Interviewer: The target is PqqD, the pyrroloquinoline quinone biosynthesis peptide chaperone from Actinomycetes.

Target sequence: MVSQASVPRLRPGVRLTRDPARGELALLPEGVVVLNDTAAAVLARCDGASTVAEIVARLAAEYDDVCAADVTELLDRLARRRVVALDG

Starting nanobody, numbered sequentially along the chain: EVQLVESGGGTVQPGGSLRLSCEVSGTITGLESLGWDRQAPGKQRELVATIYPSGSTTYADSVKGRFAISRDKDKNTVYLEMNNLKPEDTAVYYCDVEDSGGDPFFGLLSWGQGTQVTVSS

Co-folded model of the target and the binder:
């Protein structure tokens, strides 16, 4: 379960890239995930050293309408898809 | 799990035509798009054509006006009509599907094994 204190990082073998035709992608050892702008922005900040709370604060400095619950929910879904790992 | 099987590839002369087919089976819970990619030897994979659930289509500039994507919803089949083929169209062509699974933030992209198209005299 993801919380404000969780520390997300990309799983080993995951790379973020931008495709001209498909937009933001997460390349996994087992497949490809197409990301919207919100998911890409969150994942770009998953460095294994920042808490969810810190990531939310950084996103709020750049975007309107950033909600901690939305970021937490997104990270939980990404963890279920083996895109991120959570350190606690 | 989604399975895609491409067919219809072959060897043709420049100016020729081919029709590719892709049978899509398995469970799709949030269809975002169906399409065709291609990869030529030594080159990166290129998105060629996309069809959306609305029926809207998009094409890479290199194939616009020559290729046409279509879909038979009843048979879960996607087609790529390729006309006025050129040597630079030589590639393995992959049918692809993007399935969001109902997720508003991301979707899973899947491909088949591909079908070879060769344009040479």
């Amino acid at each position: 379960m993801v919380s404000q204190a969780s520390v997300p990082r990309l799983r080993p073998g995951v790379r973020l890239t931008r495709d001209p035709a498909r937009g933001e992608l997460a390349l996994l050892p087992e497949g490809v995930v197409v990301l919207n702008d919100t998911a890409a922005a969150v994942l770009a900040r998953c460095d294994g050293a920042s808490t969810v709370a810190e990531i939310v604060a950084r996103l709020a400095a750049e975007y309107d309408d950033v909600c901690a619950a939305d970021v937490t929910e997104l990270l939980d879904r990404l963890a279920r898809r083996r895109v991120v790992a959570l350190d606690g | 799990e989604v399975q895609l099987v491409e067919s219809g590839g072959g060897t043709v002369q420049p100016g020729g035509s081919l029709r590719l087919s892709c049978e899509v089976s398995g469970t799709i819970t949030g269809l975002e798009s169906l399409g065709w990619d291609r990869q030529a030897p030594g080159k990166q994979r290129e998105l060629v054509a996309t069809i959306y659930p609305s029926g809207s289509t998009t094409y890479a500039d290199s194939v616009k006006g020559r290729f046409a994507i279509s879909r038979d919803k009843d048979k879960n089949t996607v087609y790529l009509e390729m006309n006025n083929l050129k040597p630079e169209d030589t590639a393995v062509y992959y049918c692809d599907v993007e399935d969001s699974g109902g997720d508003p933030f991301f979707g899973l992209l899947s491909w088949g094994q591909g079908t070879q198209v060769t344009v040479s005299s």

Designer: The structures and binding effects here are all model predictions, so experiments might show something different.

Interviewer: Is binding to the target enhanced by the F105->L variant?

Designer: No, predicted binding is diminished. F105, in the binder's CDR3, lies against target N36, T38 and L74 and forms a backbone hydrogen bond with N36. With leucine, the model finds no reliable placement for the binder. Leucine is still hydrophobic, so the broad aromatic face may be what is missed.

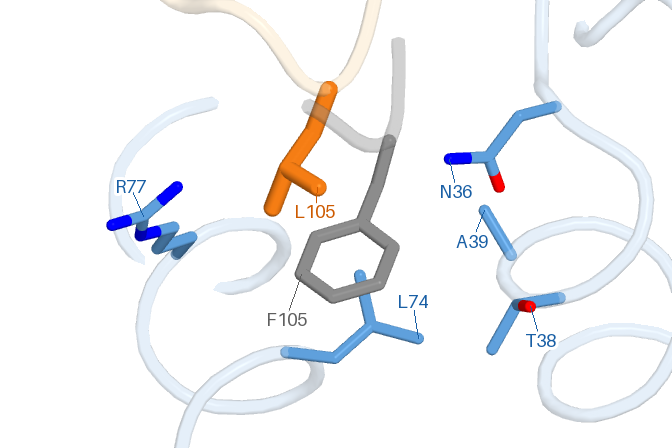
F105->L near target N36, T38 and L74, with the old side chain gray, the new one orange and target residues blue. These views use one predicted model apiece and draw its polar contacts as dashes; the text counts only contacts that most of the models share.

Interviewer: In the model, does F106->L tighten or loosen the complex?

Designer: It loosens the modelled complex, leaving the binding position uncertain. This CDR3 phenylalanine nestles between target strand residues V33 and L35 and helix residues R77, L78 and R81. Leucine is probably too small to span that space.

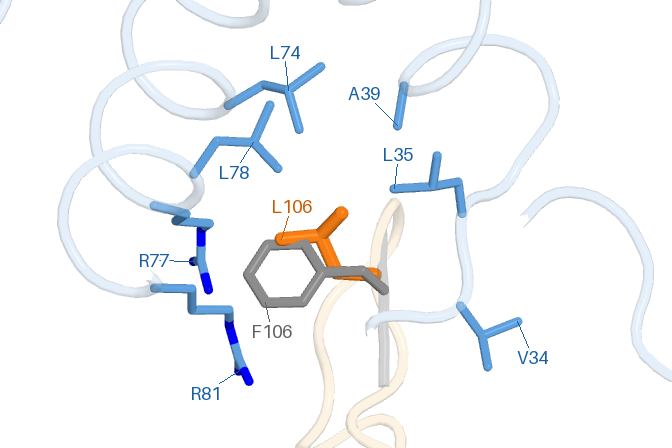
F106->L with target L35, R77, L78 and R81.

Interviewer: Does T29->I/G30->S/D103->S/G107->A impair binding?

Designer: Yes, binding is predicted to be impaired, and no dependable pose emerges. In the parent, CDR1 residues T29 and G30 make no lasting target contact. In CDR3, D103 forms a salt bridge with target R77, and G107 bonds backbone to backbone with target V34. Those CDR3 changes are the likelier culprits, but I can't separate them.

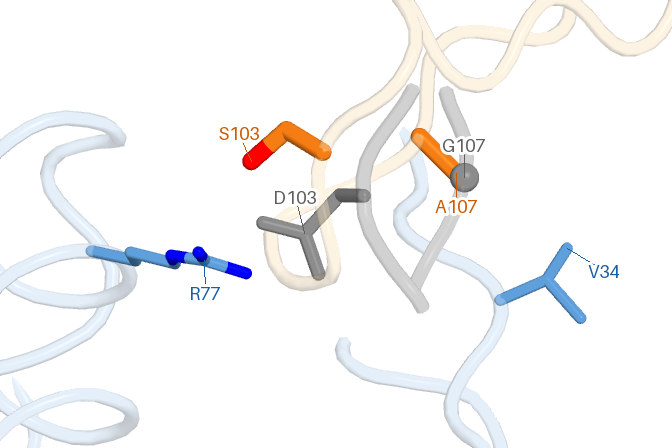
G107->A and D103->S near target V34 and R77, with the variant overlaid on the parent's pose.

Interviewer: Would you keep D96->E/P104->R/F106->P/L109->I or drop it?

Designer: Drop it; predicted binding suffers, with no convincing arrangement. All these CDR3 positions touch the target in the parent: D96 pairs with R22, P104's backbone bonds to N36, F106 sits between strand and helix, and L109 contacts R22 and V32. Any of the mutations could be responsible.

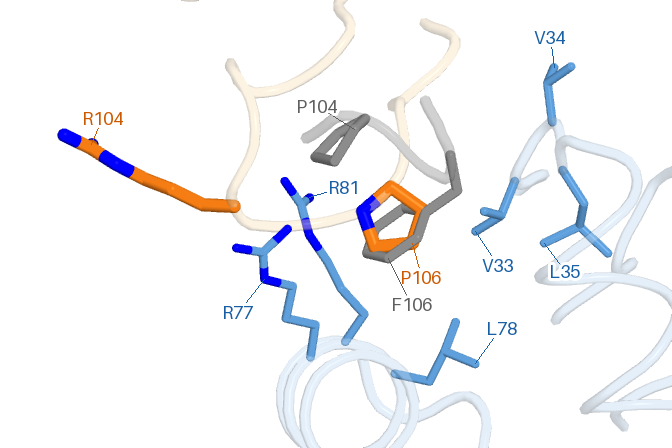
F106->P and P104->R, overlaid on the parent's pose, near target V33, L35, R77 and R81.

Interviewer: Could you help me understand how D96->Y/E98->D/D103->F/P104->E affects recognition of the target?

Designer: Recognition suffers in the prediction, and the pose becomes unreliable. The variant removes the charges that pair with target R22 and R77, shortens the CDR3 side chain resting on target V34, and gives up a loop-stiffening proline. Their individual costs are unknown.

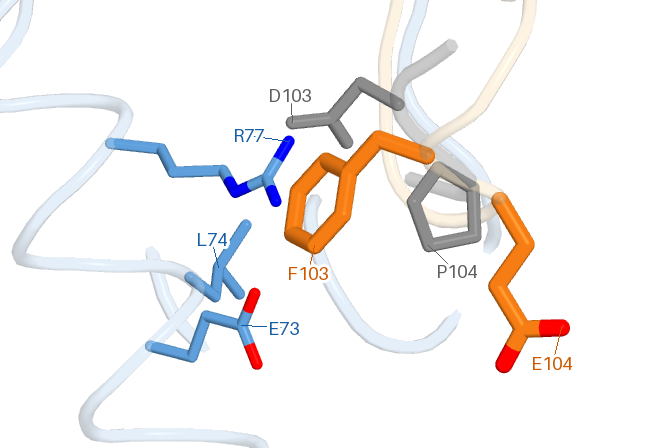
D103->F and P104->E with target E73, L74 and R77.

Interviewer: Is binding enhanced by D103->N alone?

Designer: Yes, predicted binding is enhanced, and this becomes the parent. Asparagine still leans on target R77, although the salt bridge is gone. Meanwhile, binder F105 trades its packing against target N36 and T38 for helix residues D70 and E73. Perhaps a neutral loop settles more easily beside those acidic residues.

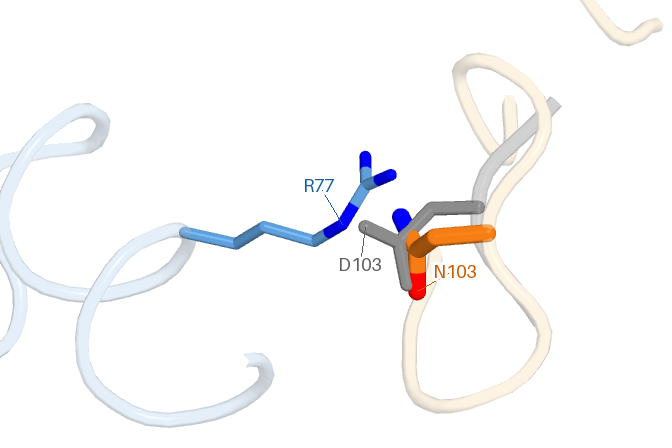
D103->N beside target R77.

Interviewer: Does F105->H tighten or loosen the complex?

Designer: It loosens the modelled complex greatly, leaving no trustworthy pose. The parent's phenyl ring rests against target D70, E73 and L74. Histidine is aromatic too, but smaller and more polar, so it probably covers L74 poorly.

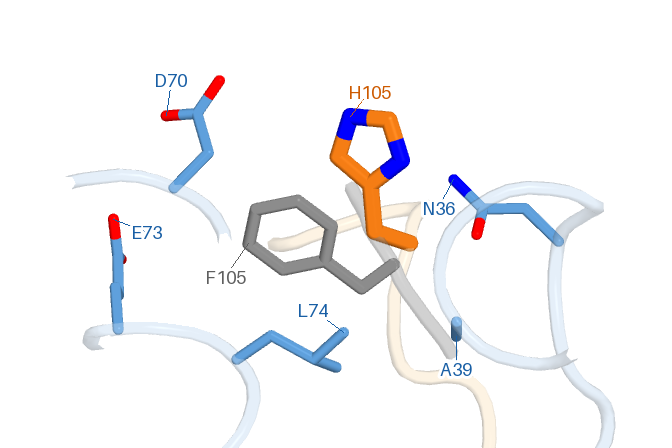
F105->H, overlaid on the parent's pose, near target N36, D70, E73 and L74.

Interviewer: Does L108->I impair binding?

Designer: No, it improves predicted binding, so it joins D103->N in the parent. Leucine at this CDR3 position touches target R81; isoleucine keeps that contact and also reaches V33. Branching closer to the backbone plausibly suits the target's hydrophobic strand.

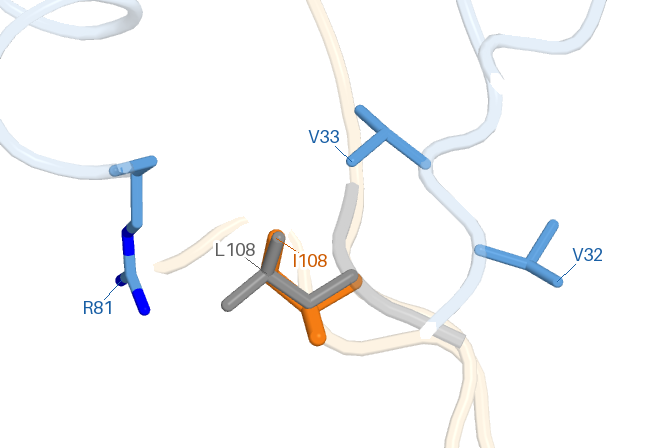
L108->I with target V32, V33 and R81.

Interviewer: Would you keep G101->N or drop it?

Designer: Drop it; predicted binding suffers badly. This CDR3 glycine only grazes target R77. Asparagine gains a hydrogen bond to target R81, but binder I108 loses its contact with V33. The new bond may come at the expense of the loop's fit.

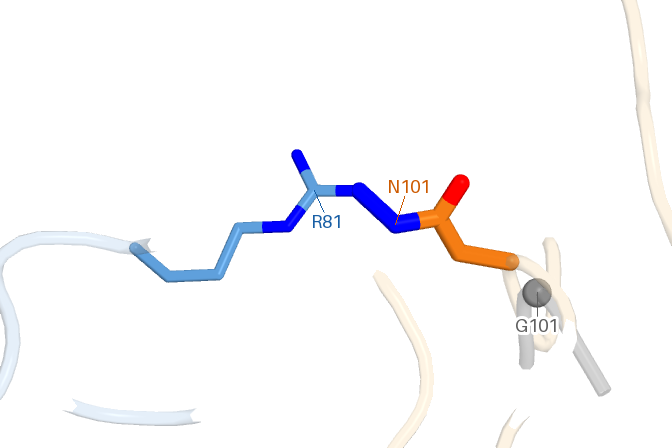
G101->N beside target R81.

Interviewer: What does F106->P on its own do to recognition?

Designer: Predicted recognition suffers severely, and the binder has no clear placement. In this parent, F106 touches target V33, L35, L74, R77, L78 and R81. Proline lacks that reach and restricts the backbone, either of which could unseat the loop.

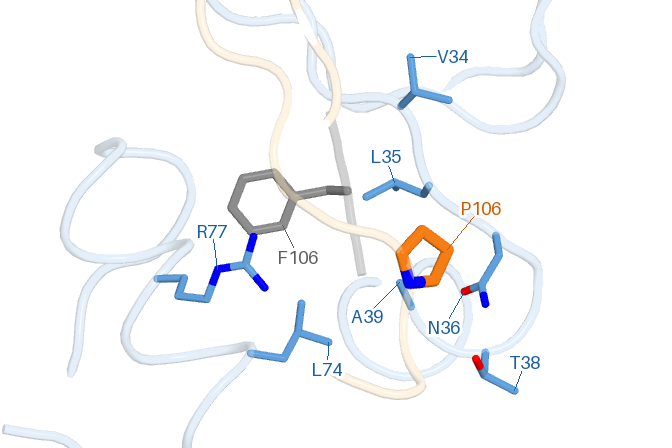
F106->P near target V34, L35, L74 and R77.

Interviewer: Is binding enhanced by F105->Y?

Designer: No, it is essentially unaltered in the model, so the parent keeps phenylalanine. Tyrosine preserves the backbone bond to target N36 and the packing against E73 and L74, though not D70. The shared six-membered ring seems to do the work, with the hydroxyl merely tolerated.

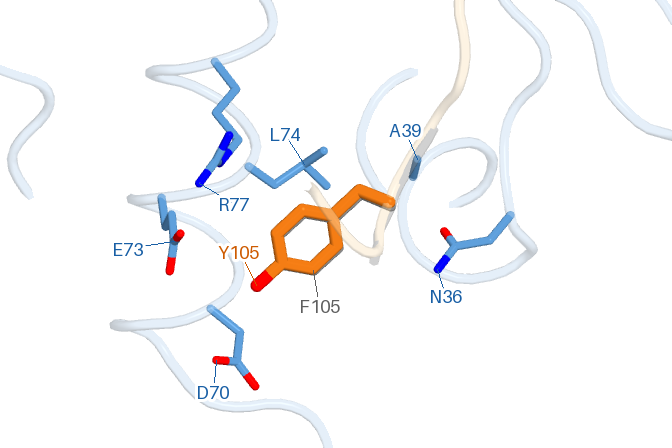
F105->Y with target N36, D70, E73 and L74.

Interviewer: Does D96->L tighten or loosen the complex?

Designer: It loosens the predicted complex sharply, and no credible pose remains. D96, at the base of CDR3, forms a salt bridge with target R22. Leucine is similar in size but offers that positive charge no partner.

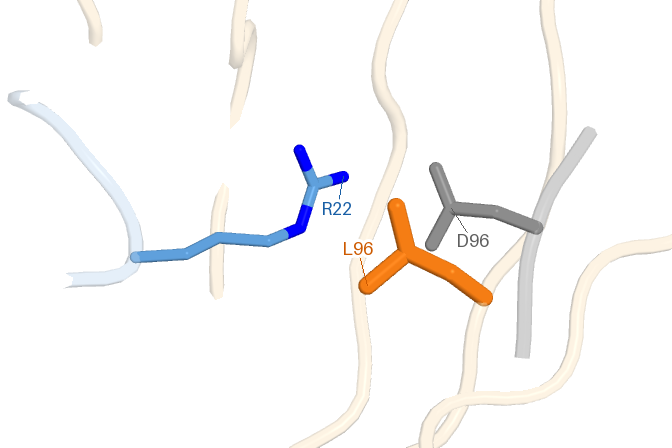
D96->L beside target R22.

Interviewer: Does D96->S impair binding?

Designer: Yes, predicted binding is heavily impaired. Serine makes no consistent target contact, and the binder shifts, with its F105 leaving target E73 for T38. Since both a greasy and a small polar replacement fare poorly, I infer that the negative charge matters.

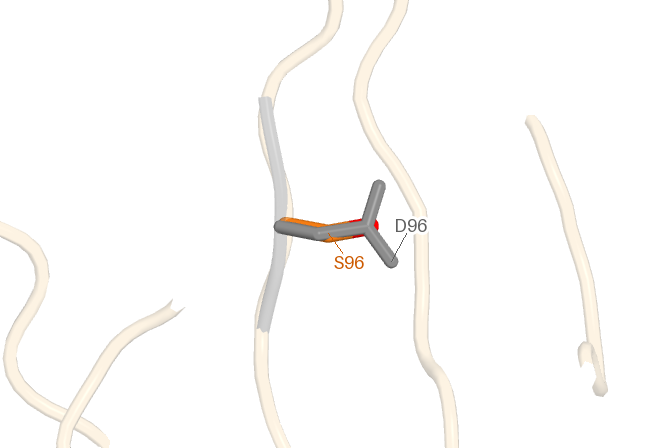
D96->S, with the parent overlaid on the new pose and no target residue near enough to draw.

Interviewer: Would you keep F106->K or drop it?

Designer: Drop it; predicted binding falls steeply, and the model can't settle on a pose. Lysine replaces the ring with a positive charge, in a site lined by hydrophobic residues and flanked by target R77 and R81. Repulsion probably compounds the lost packing.

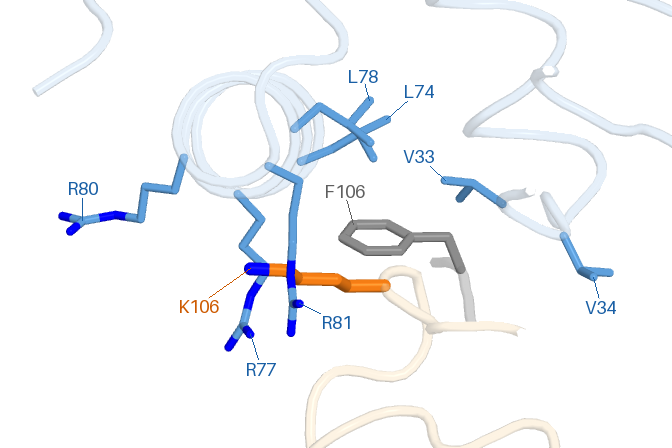
F106->K, overlaid on the parent's pose, near target V33, L74, R77, L78 and R81.

Interviewer: How does G107->F affect recognition?

Designer: Recognition suffers in the model, so glycine stays. Phenylalanine keeps the backbone bond to target V34 and adds packing against it, while binder E98 leaves V34 for a salt bridge with target R22. These contacts don't explain the loss, though the loop may need glycine's flexibility.

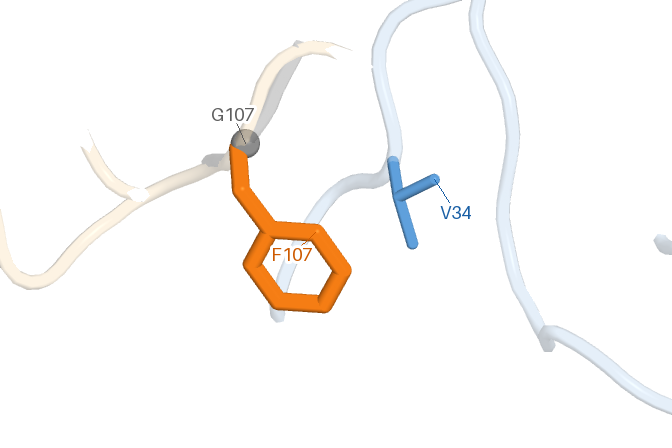
G107->F beside target V34.

Interviewer: Is binding enhanced by G30->S/E98->I/G101->N/F105->W?

Designer: Yes, predicted binding is enhanced, and this becomes the parent. S30 has no stable target contact. I98 only brushes target R22 and V34, where glutamate rested on V34. N101 skims target R77 and R81. W105 keeps the backbone bond to target N36 and the contacts with D70, E73 and L74, while extending to T38 and R77.

The larger ring is a tempting explanation, but no variant isolates it. G101->N was very costly alone, so its effect either depends on its neighbours or is outweighed here.

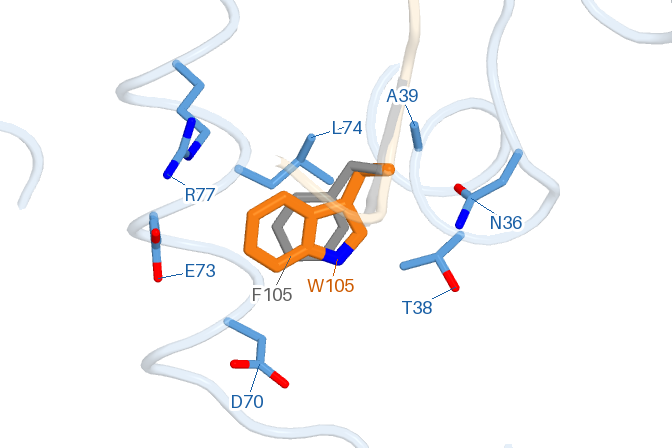
F105->W with target N36, T38, D70, E73, L74 and R77.

Interviewer: Which design is best overall?

Designer: That last variant, carrying G30->S/E98->I/G101->N/D103->N/F105->W/L108->I. It is predicted to bind far better than the start, with moderate confidence in its interface.

Final sequence: EVQLVESGGGTVQPGGSLRLSCEVSGTITSLESLGWDRQAPGKQRELVATIYPSGSTTYADSVKGRFAISRDKDKNTVYLEMNNLKPEDTAVYYCDVIDSNGNPWFGILSWGQGTQVTVSS

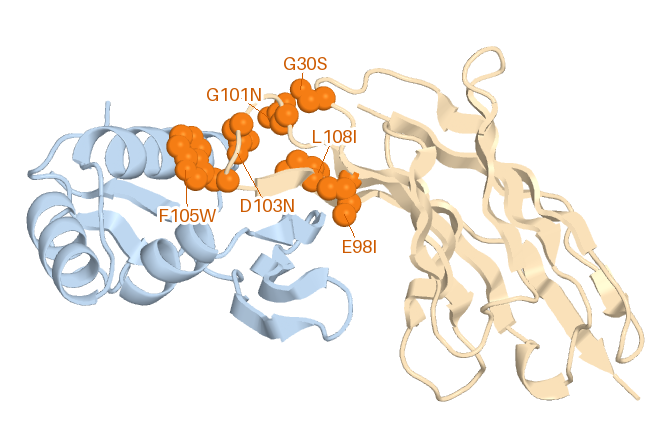
The final complex, with the target pale blue, the binder pale orange and side chains that differ from the start as orange spheres.

Interviewer: What does this target want from a binder?

Designer: The predictions favor a CDR3 running along the target's strand, with backbone bonds from binder 105, 107 and 109 to target N36, V34 and V32. They favor a large, mostly nonpolar aromatic at binder 105 against the helix, and phenylalanine at 106 between helix and strand. Target R22 is best met by aspartate at binder 96, alongside framework D37; framework L47 and W111 add packing but are never varied. Neutral asparagine suits binder 103, and isoleucine suits 108.

The predictions argue against shrinking either aromatic, putting positive charge at 106, removing the acid at 96 or adding bulk at 107. An extra hydrogen bond or salt bridge is no guarantee of better predicted binding, especially when existing packing is lost.